# Mutating a minibinder against a bacterial tRNA-specific adenosine deaminase

The target is a bacterial tRNA-specific adenosine deaminase.

Target sequence: MDERFMRMALEEAQRAYDLDEVPVGAVLVKGGKVLSRSHNLCEAASDPTAHAEMLAIKEAIRKTGGLLLGSTLYVTLEPCAMCAGAALNTRISRIVFGAFDIRGGCCGSVADITDGWFNHSIEVMGGILEHESKALLSRFFANKR

Starting binder: MKKVRLKASDGRYIEVDVSNVDPEKDAERLAKELLQKIKEELGDVDDSGVFNLVSQLSQRLFEHFGPDEESRRKIKKKHREAAQEFIRERQ

Predicted starting complex, target first:
Amino acid sequence: MDERFMRMALEEAQRAYDLDEVPVGAVLVKGGKVLSRSHNLCEAASDPTAHAEMLAIKEAIRKTGGLLLGSTLYVTLEPCAMCAGAALNTRISRIVFGAFDIRGGCCGSVADITDGWFNHSIEVMGGILEHESKALLSRFFANKR
Amino acid sequence: MKKVRLKASDGRYIEVDVSNVDPEKDAERLAKELLQKIKEELGDVDDSGVFNLVSQLSQRLFEHFGPDEESRRKIKKKHREAAQEFIRERQ
């Protein structure tokens, strides 16, 4: 089940890649249903906070009108501090991610802010389809000047 | 005899013996044992792959031993710190 939704997140990452955006994709799921899916749009939106996670979370809140308890966020790259914080504020229950981000990841690499820092804790699972997530990111950055 | 099996992203496996361990007290030792096995058995695993395998070790300890939330946090912290040091030293 996690692999299925991570593949959907990889499809979103590919769409970002095709738009010359850092290829990160996100899918938000509750009760086996997709609430939202999005990809990085930082360049197109001229907004450095327009991360895949942020866009997926905002869309899901718009649809549900409330907190996201019982939901799982699938994302191809380990969430940074901003996105992990947004997941905490919206009461997301679980994060599943692909590649670890050793320089900016706040769900286990640089730090883990999802557990023990605040009143809400998030279950985190990393490394799901990690190879495919890393390959897309590596290909994107290899083509940059 | 109890071993946990961890899967690298290329499909290769690595095993860590967790017989007769206290998952919290032995967390740093087990992480360093895993990191040494990564170096010896798998060779050149990138930084994300190192964190992936160390994260799997944490999860396997949680599954096998069921430590409480405070202990889980301590284990994860020790594992993260060992992985960070390993990556720093090989640069």

All structures and binding effects here are computed, not measured.

## Round 1

Do S to K at binder position 9, D to Q at 46 and R to V at 80 give the target a stronger partner?

No, a far weaker one is predicted, with no reliable placement. Originally, loop residue D46 forms a salt bridge with the target's K134, R80 in helix 3 lies against target G108, S109 and A111, and loop residue S9 only grazes the target. No single mutation can be blamed.

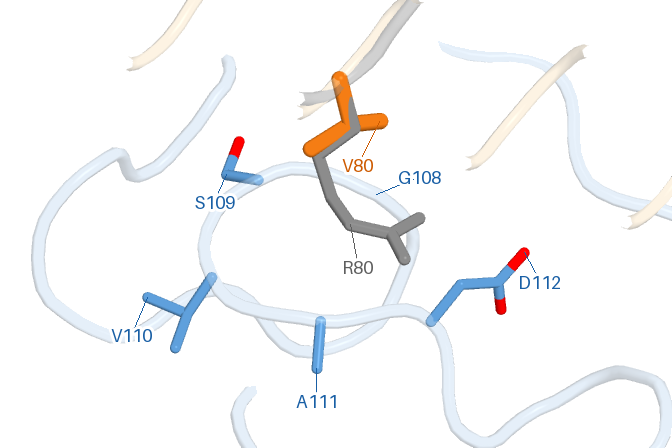
R to V at position 80, overlaid on the earlier pose near target G108 to D112, with the old side chain gray, the new one orange and target residues blue. Here and below, any dashes link polar atoms that lie close in one sampled model; the discussion ignores those that don't recur across predictions.

## Round 2

Is Q to I at position 84 positive, negative or null for affinity?

Strongly negative, the prediction says. Q84 in helix 3 hydrogen-bonds to the target's backbone at S109 and V110. Isoleucine's side chain cannot, which may explain why the variant finds no convincing pose.

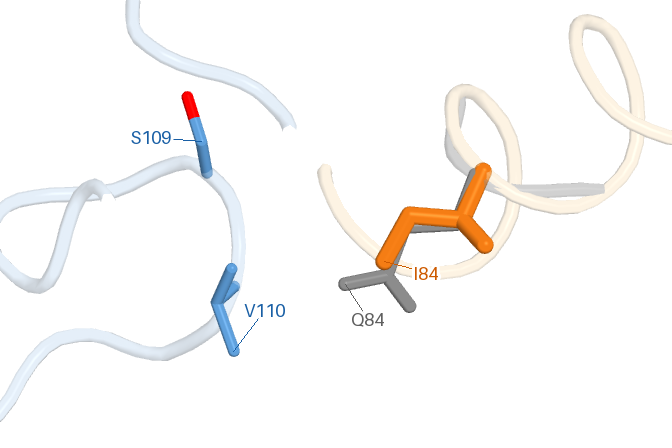
Q to I at position 84, overlaid on the earlier pose beside target S109 and V110.

## Round 3

Does binding get worse or better with F to Y at position 51?

Much worse, as modelled, and the pose becomes uncertain. F51 in helix 2 nestles against the target's F100, I102 and S109. This largely greasy patch may have no room or partner for an added hydroxyl.

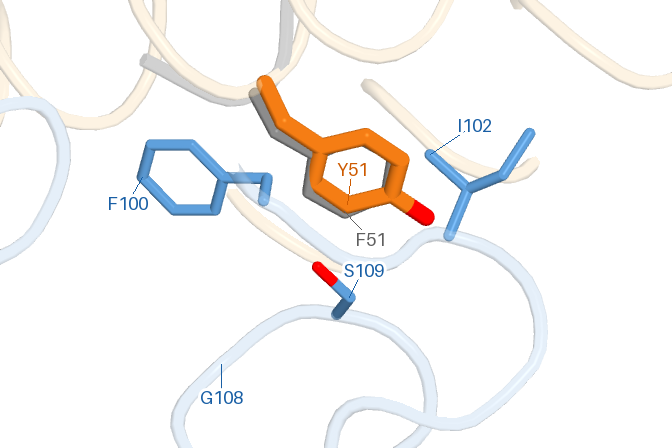
F to Y at position 51, near target F100, I102 and S109.

## Round 4

Would R to Y at position 73 be a step backward?

Yes, predicted binding worsens. R73 in helix 3 rests on the target's D115 and G116, forming a salt bridge with D115. Tyrosine keeps the packing but loses the bridge, the likely cost.

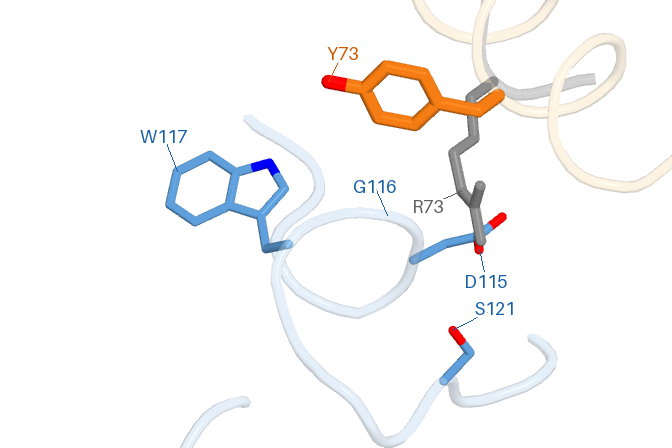
R to Y at position 73, near target D115 and G116.

## Round 5

Does R to K at position 73 make a stronger partner?

No, a much weaker one is expected, with no dependable pose. Lysine keeps the charge yet fares worse than tyrosine, so charge alone seems insufficient. Arginine's broad, flat tip may also matter for packing on the target's D115 and G116.

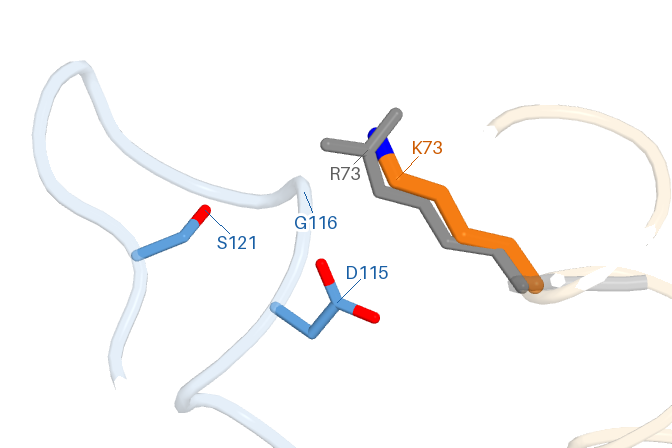
R to K at position 73, near target D115 and G116.

## Round 6

How does R to N at position 80 rate for affinity?

Strongly negative in the model, which cannot place the binder confidently. Asparagine is probably too short to cover the target's loop at G108, S109 and A111 as arginine does.

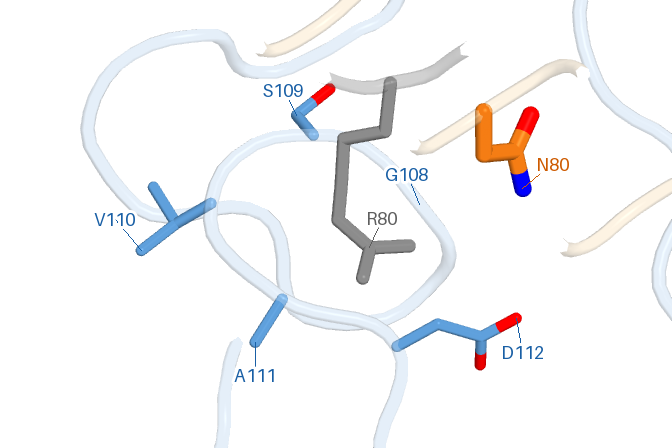
R to N at position 80, near target G108 to D112.

## Round 7

Is binding worse or better with N to H at position 52?

Far worse, by prediction. Like N52 in helix 2, histidine touches the target's F100 and hydrogen-bonds to its E130. It also reaches target G127, while the binder's S55 loses contact with target F100. The bulkier ring may nudge the helix out of place.

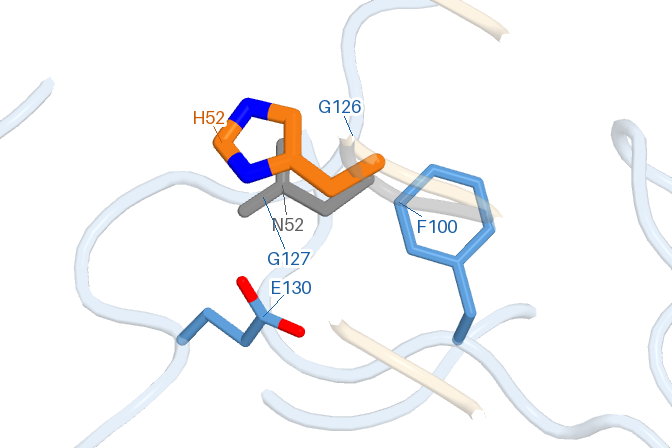
N to H at position 52, near target F100, G127 and E130.

## Round 8

Would D to E at position 26 set the binder back?

No, it is a predicted step forward, and this becomes the working design. Neither residue at this helix 1 position touches the target steadily, so contacts do not explain the gain.

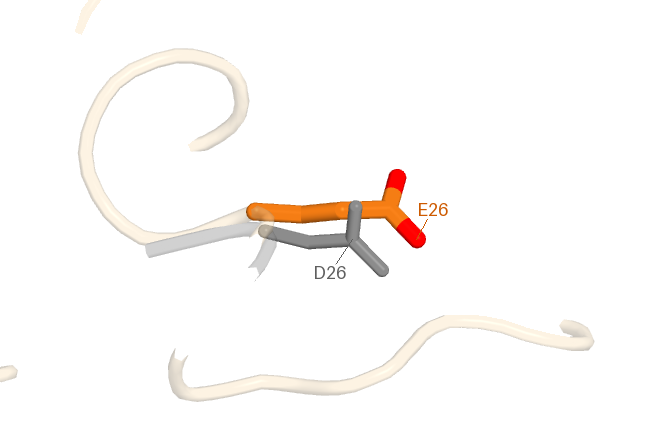
D to E at position 26, with no target residue close enough to draw.

## Round 9

Do S to L at position 9, N to L at 52 and Q to V at 84 make a stronger partner than the working design?

No, a far weaker one is computed, without a settled pose. In the working design, S9 and N52 hydrogen-bond to the target's E130, and Q84 to its backbone. Nonpolar side chains cannot make these bonds, though each mutation's share is unknown.

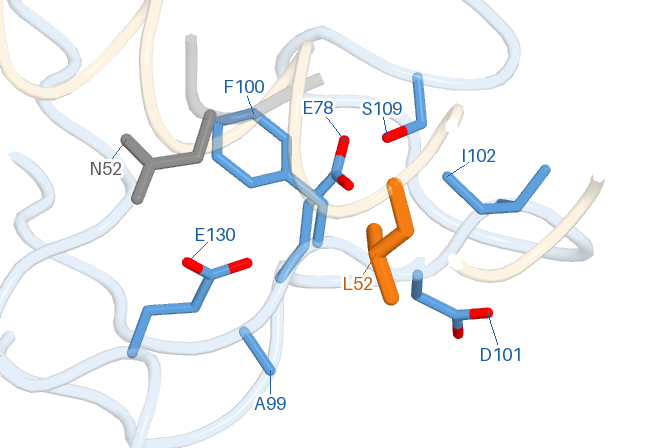
N to L at position 52, overlaid on the earlier pose near target F100 and E130.

## Round 10

Taken together, are D to N at position 46, S to A at 48 and R to K at 73 positive, negative or null?

Strongly negative for predicted affinity, leaving the placement unresolved. S48 in helix 2 loses the hydroxyl that bonds to the target's E130 and F100 backbone, and position 46 loses its charge. Lysine at 73 was already costly alone, so the others' roles remain unclear.

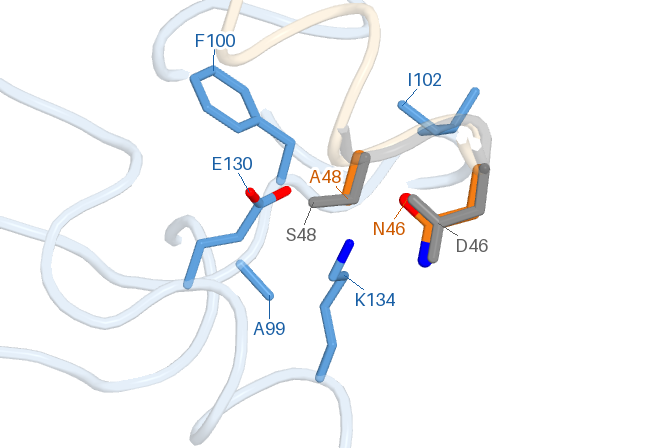
S to A at position 48 and D to N at 46, overlaid on the earlier pose near target F100, E130 and K134.

## Round 11

Does D to W at position 46 make binding worse or better?

Much worse, the model suggests, and no trustworthy pose emerges. A bulky, neutral ring replaces the acid paired with the target's K134. Either the size or the lost charge could be responsible.

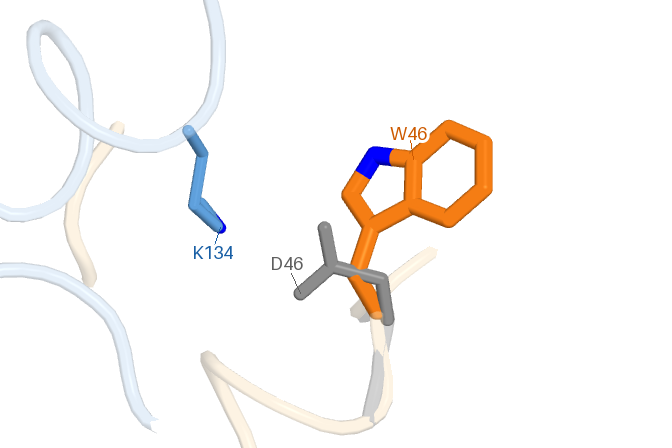
D to W at position 46, overlaid on the earlier pose beside target K134.

## Round 12

Would S to T at position 48, S to E at 55 and E to L at 69 be a step backward?

Yes, predicted binding falls sharply and the pose is in doubt. Threonine adds bulk at 48, and glutamate puts charge where S55 in helix 2 touches the target's F100. Leucine in helix 3 removes an acid near the target's D115, but any relief from repulsion is hidden in the combination.

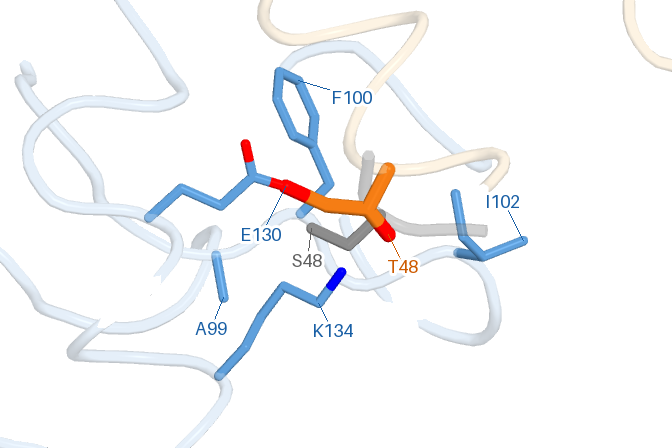
S to T at position 48, near target F100, E130 and K134.

## Round 13

Does R to K at position 80 give the target a stronger partner?

No, a far weaker one is predicted, with no clear docking position. The charge remains, so packing on the target's G108, S109 and A111 probably depends on arginine's reach and shape.

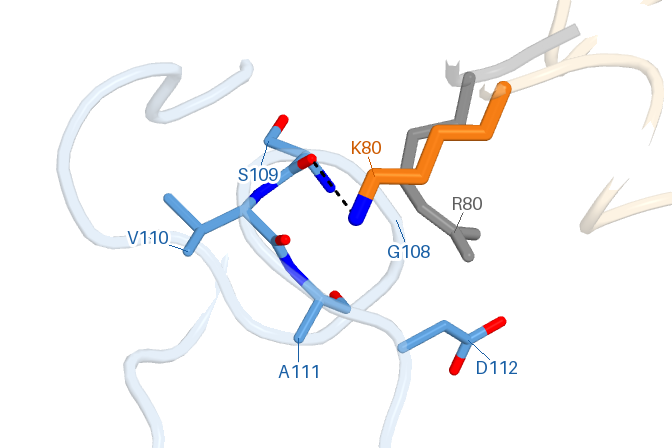
R to K at position 80, near target G108 to D112.

## Round 14

How would you rate S to F at position 55?

Positive for computed affinity, and it joins the working design. Serine touches only the target's F100, whereas phenylalanine also covers its M125 and G126. The ring plausibly buries more nonpolar surface.

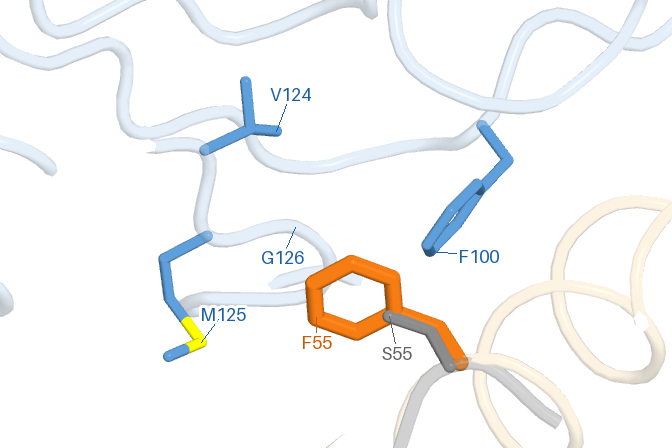
S to F at position 55, near target F100, M125 and G126.

## Round 15

Is binding worse or better with I to F at position 87?

Most likely neither, as modelled, so the working design stands. I87 in helix 3 only brushes the target's I102, and phenylalanine makes no lasting contact. The salt bridge to target K134 shifts from the binder's D46 to its D47.

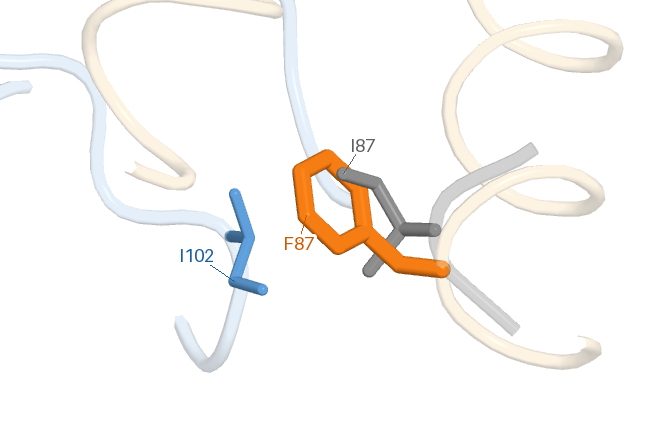
I to F at position 87, near target I102.

## Round 16

Would S to A at position 48, alone, be a step backward?

Yes, predicted binding worsens greatly. Alanine loses the hydrogen bonds to the target's E130 and F100 backbone and merely skims the surface. The binder's D46 also stops packing on target K134, although its F55 gains target V124. The hydroxyl appears to anchor this end of helix 2.

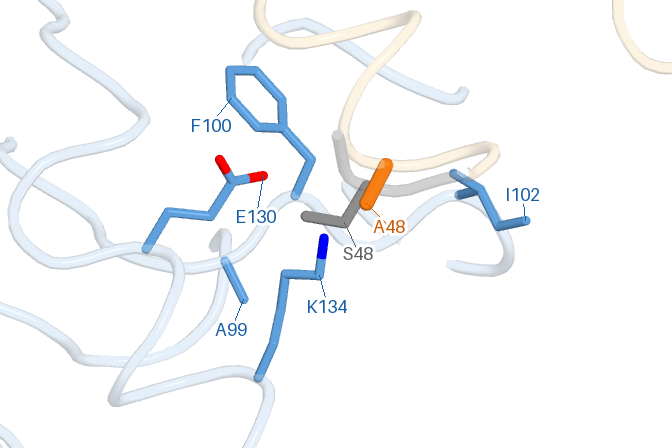
S to A at position 48, near target F100, E130 and K134.

## Round 17

Does R to Y at position 80 make a stronger partner?

No, a much weaker one is expected, lacking a credible pose. A rigid ring apparently cannot follow the target's loop from G108 to A111 as arginine does.

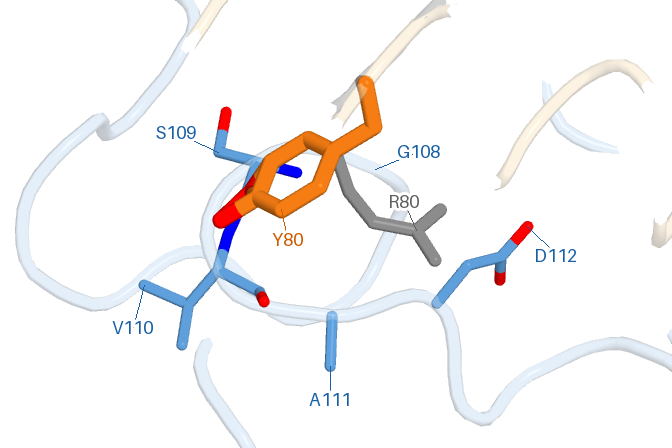
R to Y at position 80, near target G108 to D112.

## Round 18

How do S to T at position 9, R to T at 73 and R to W at 80 rate together?

Strongly negative in the prediction, with no firm placement. S9, now hydrogen-bonded to the target's K134, gains a methyl group. Losing both arginines is the likelier cause, since each single replacement has hurt, but this round cannot separate the effects.

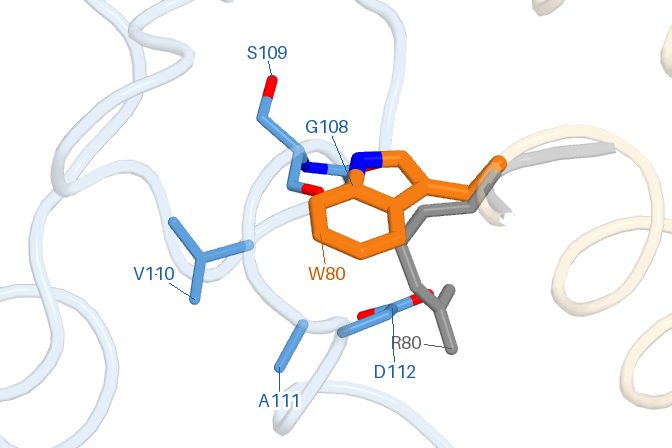
R to W at position 80, overlaid on the earlier pose near target G108 to D112.

## Round 19

Does binding get worse or better with K to T at position 7, F to M at 51 and I to F at 87?

Better, by prediction, and all three are kept. Position 7 in strand 1 has no steady target contact either way. Flexible, nonpolar M51 keeps the contacts with target F100, I102 and S109, and F87 now rests on target I102. The binder's D46 and S48 lose some packing. F87 alone made no difference earlier, and no single mutation can be credited.

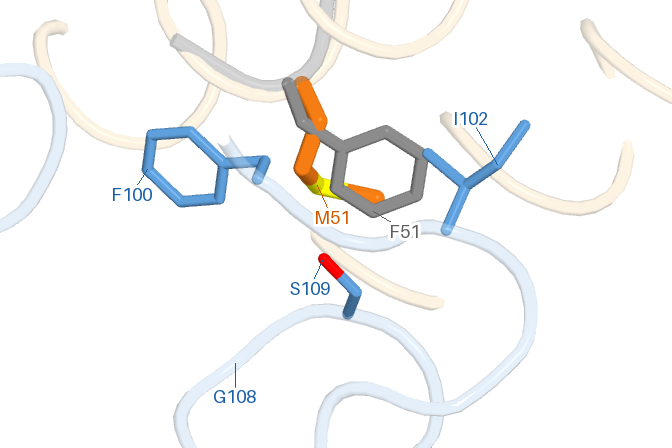
F to M at position 51, near target F100, I102 and S109.

## What this target wants

The last round yields the best design, carrying T7, E26, M51, F55 and F87. It has a confidently modelled interface and is predicted to bind far better than the start.

Final binder: MKKVRLTASDGRYIEVDVSNVDPEKEAERLAKELLQKIKEELGDVDDSGVMNLVFQLSQRLFEHFGPDEESRRKIKKKHREAAQEFFRERQ

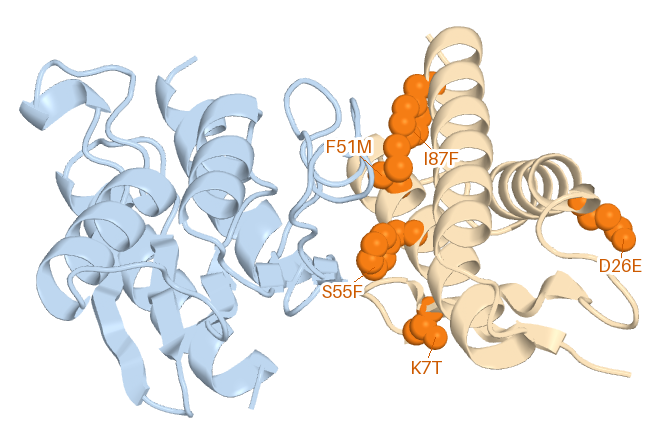
The final complex, with the target pale blue, the binder pale orange and the mutated side chains as orange spheres.

The predictions favor nonpolar cover for the target's F100, I102 and M125: phenylalanine at binder position 55, and methionine or phenylalanine, but not tyrosine, at 51. Beside that patch they favor small polar side chains, with S48 bonding to the target's F100 backbone, N52 to its E130, and D46 pairing with its K134.

Along helix 3, the favored designs keep R73 and K76 against the target's acidic D112 and D115, R80 on its S109 and A111, and Q84 bonded to its backbone. The changes predicted to be worth avoiding are replacing either arginine, even with lysine, removing the hydrogen-bonding groups at 48 or 84, and adding bulk at 46 or 52.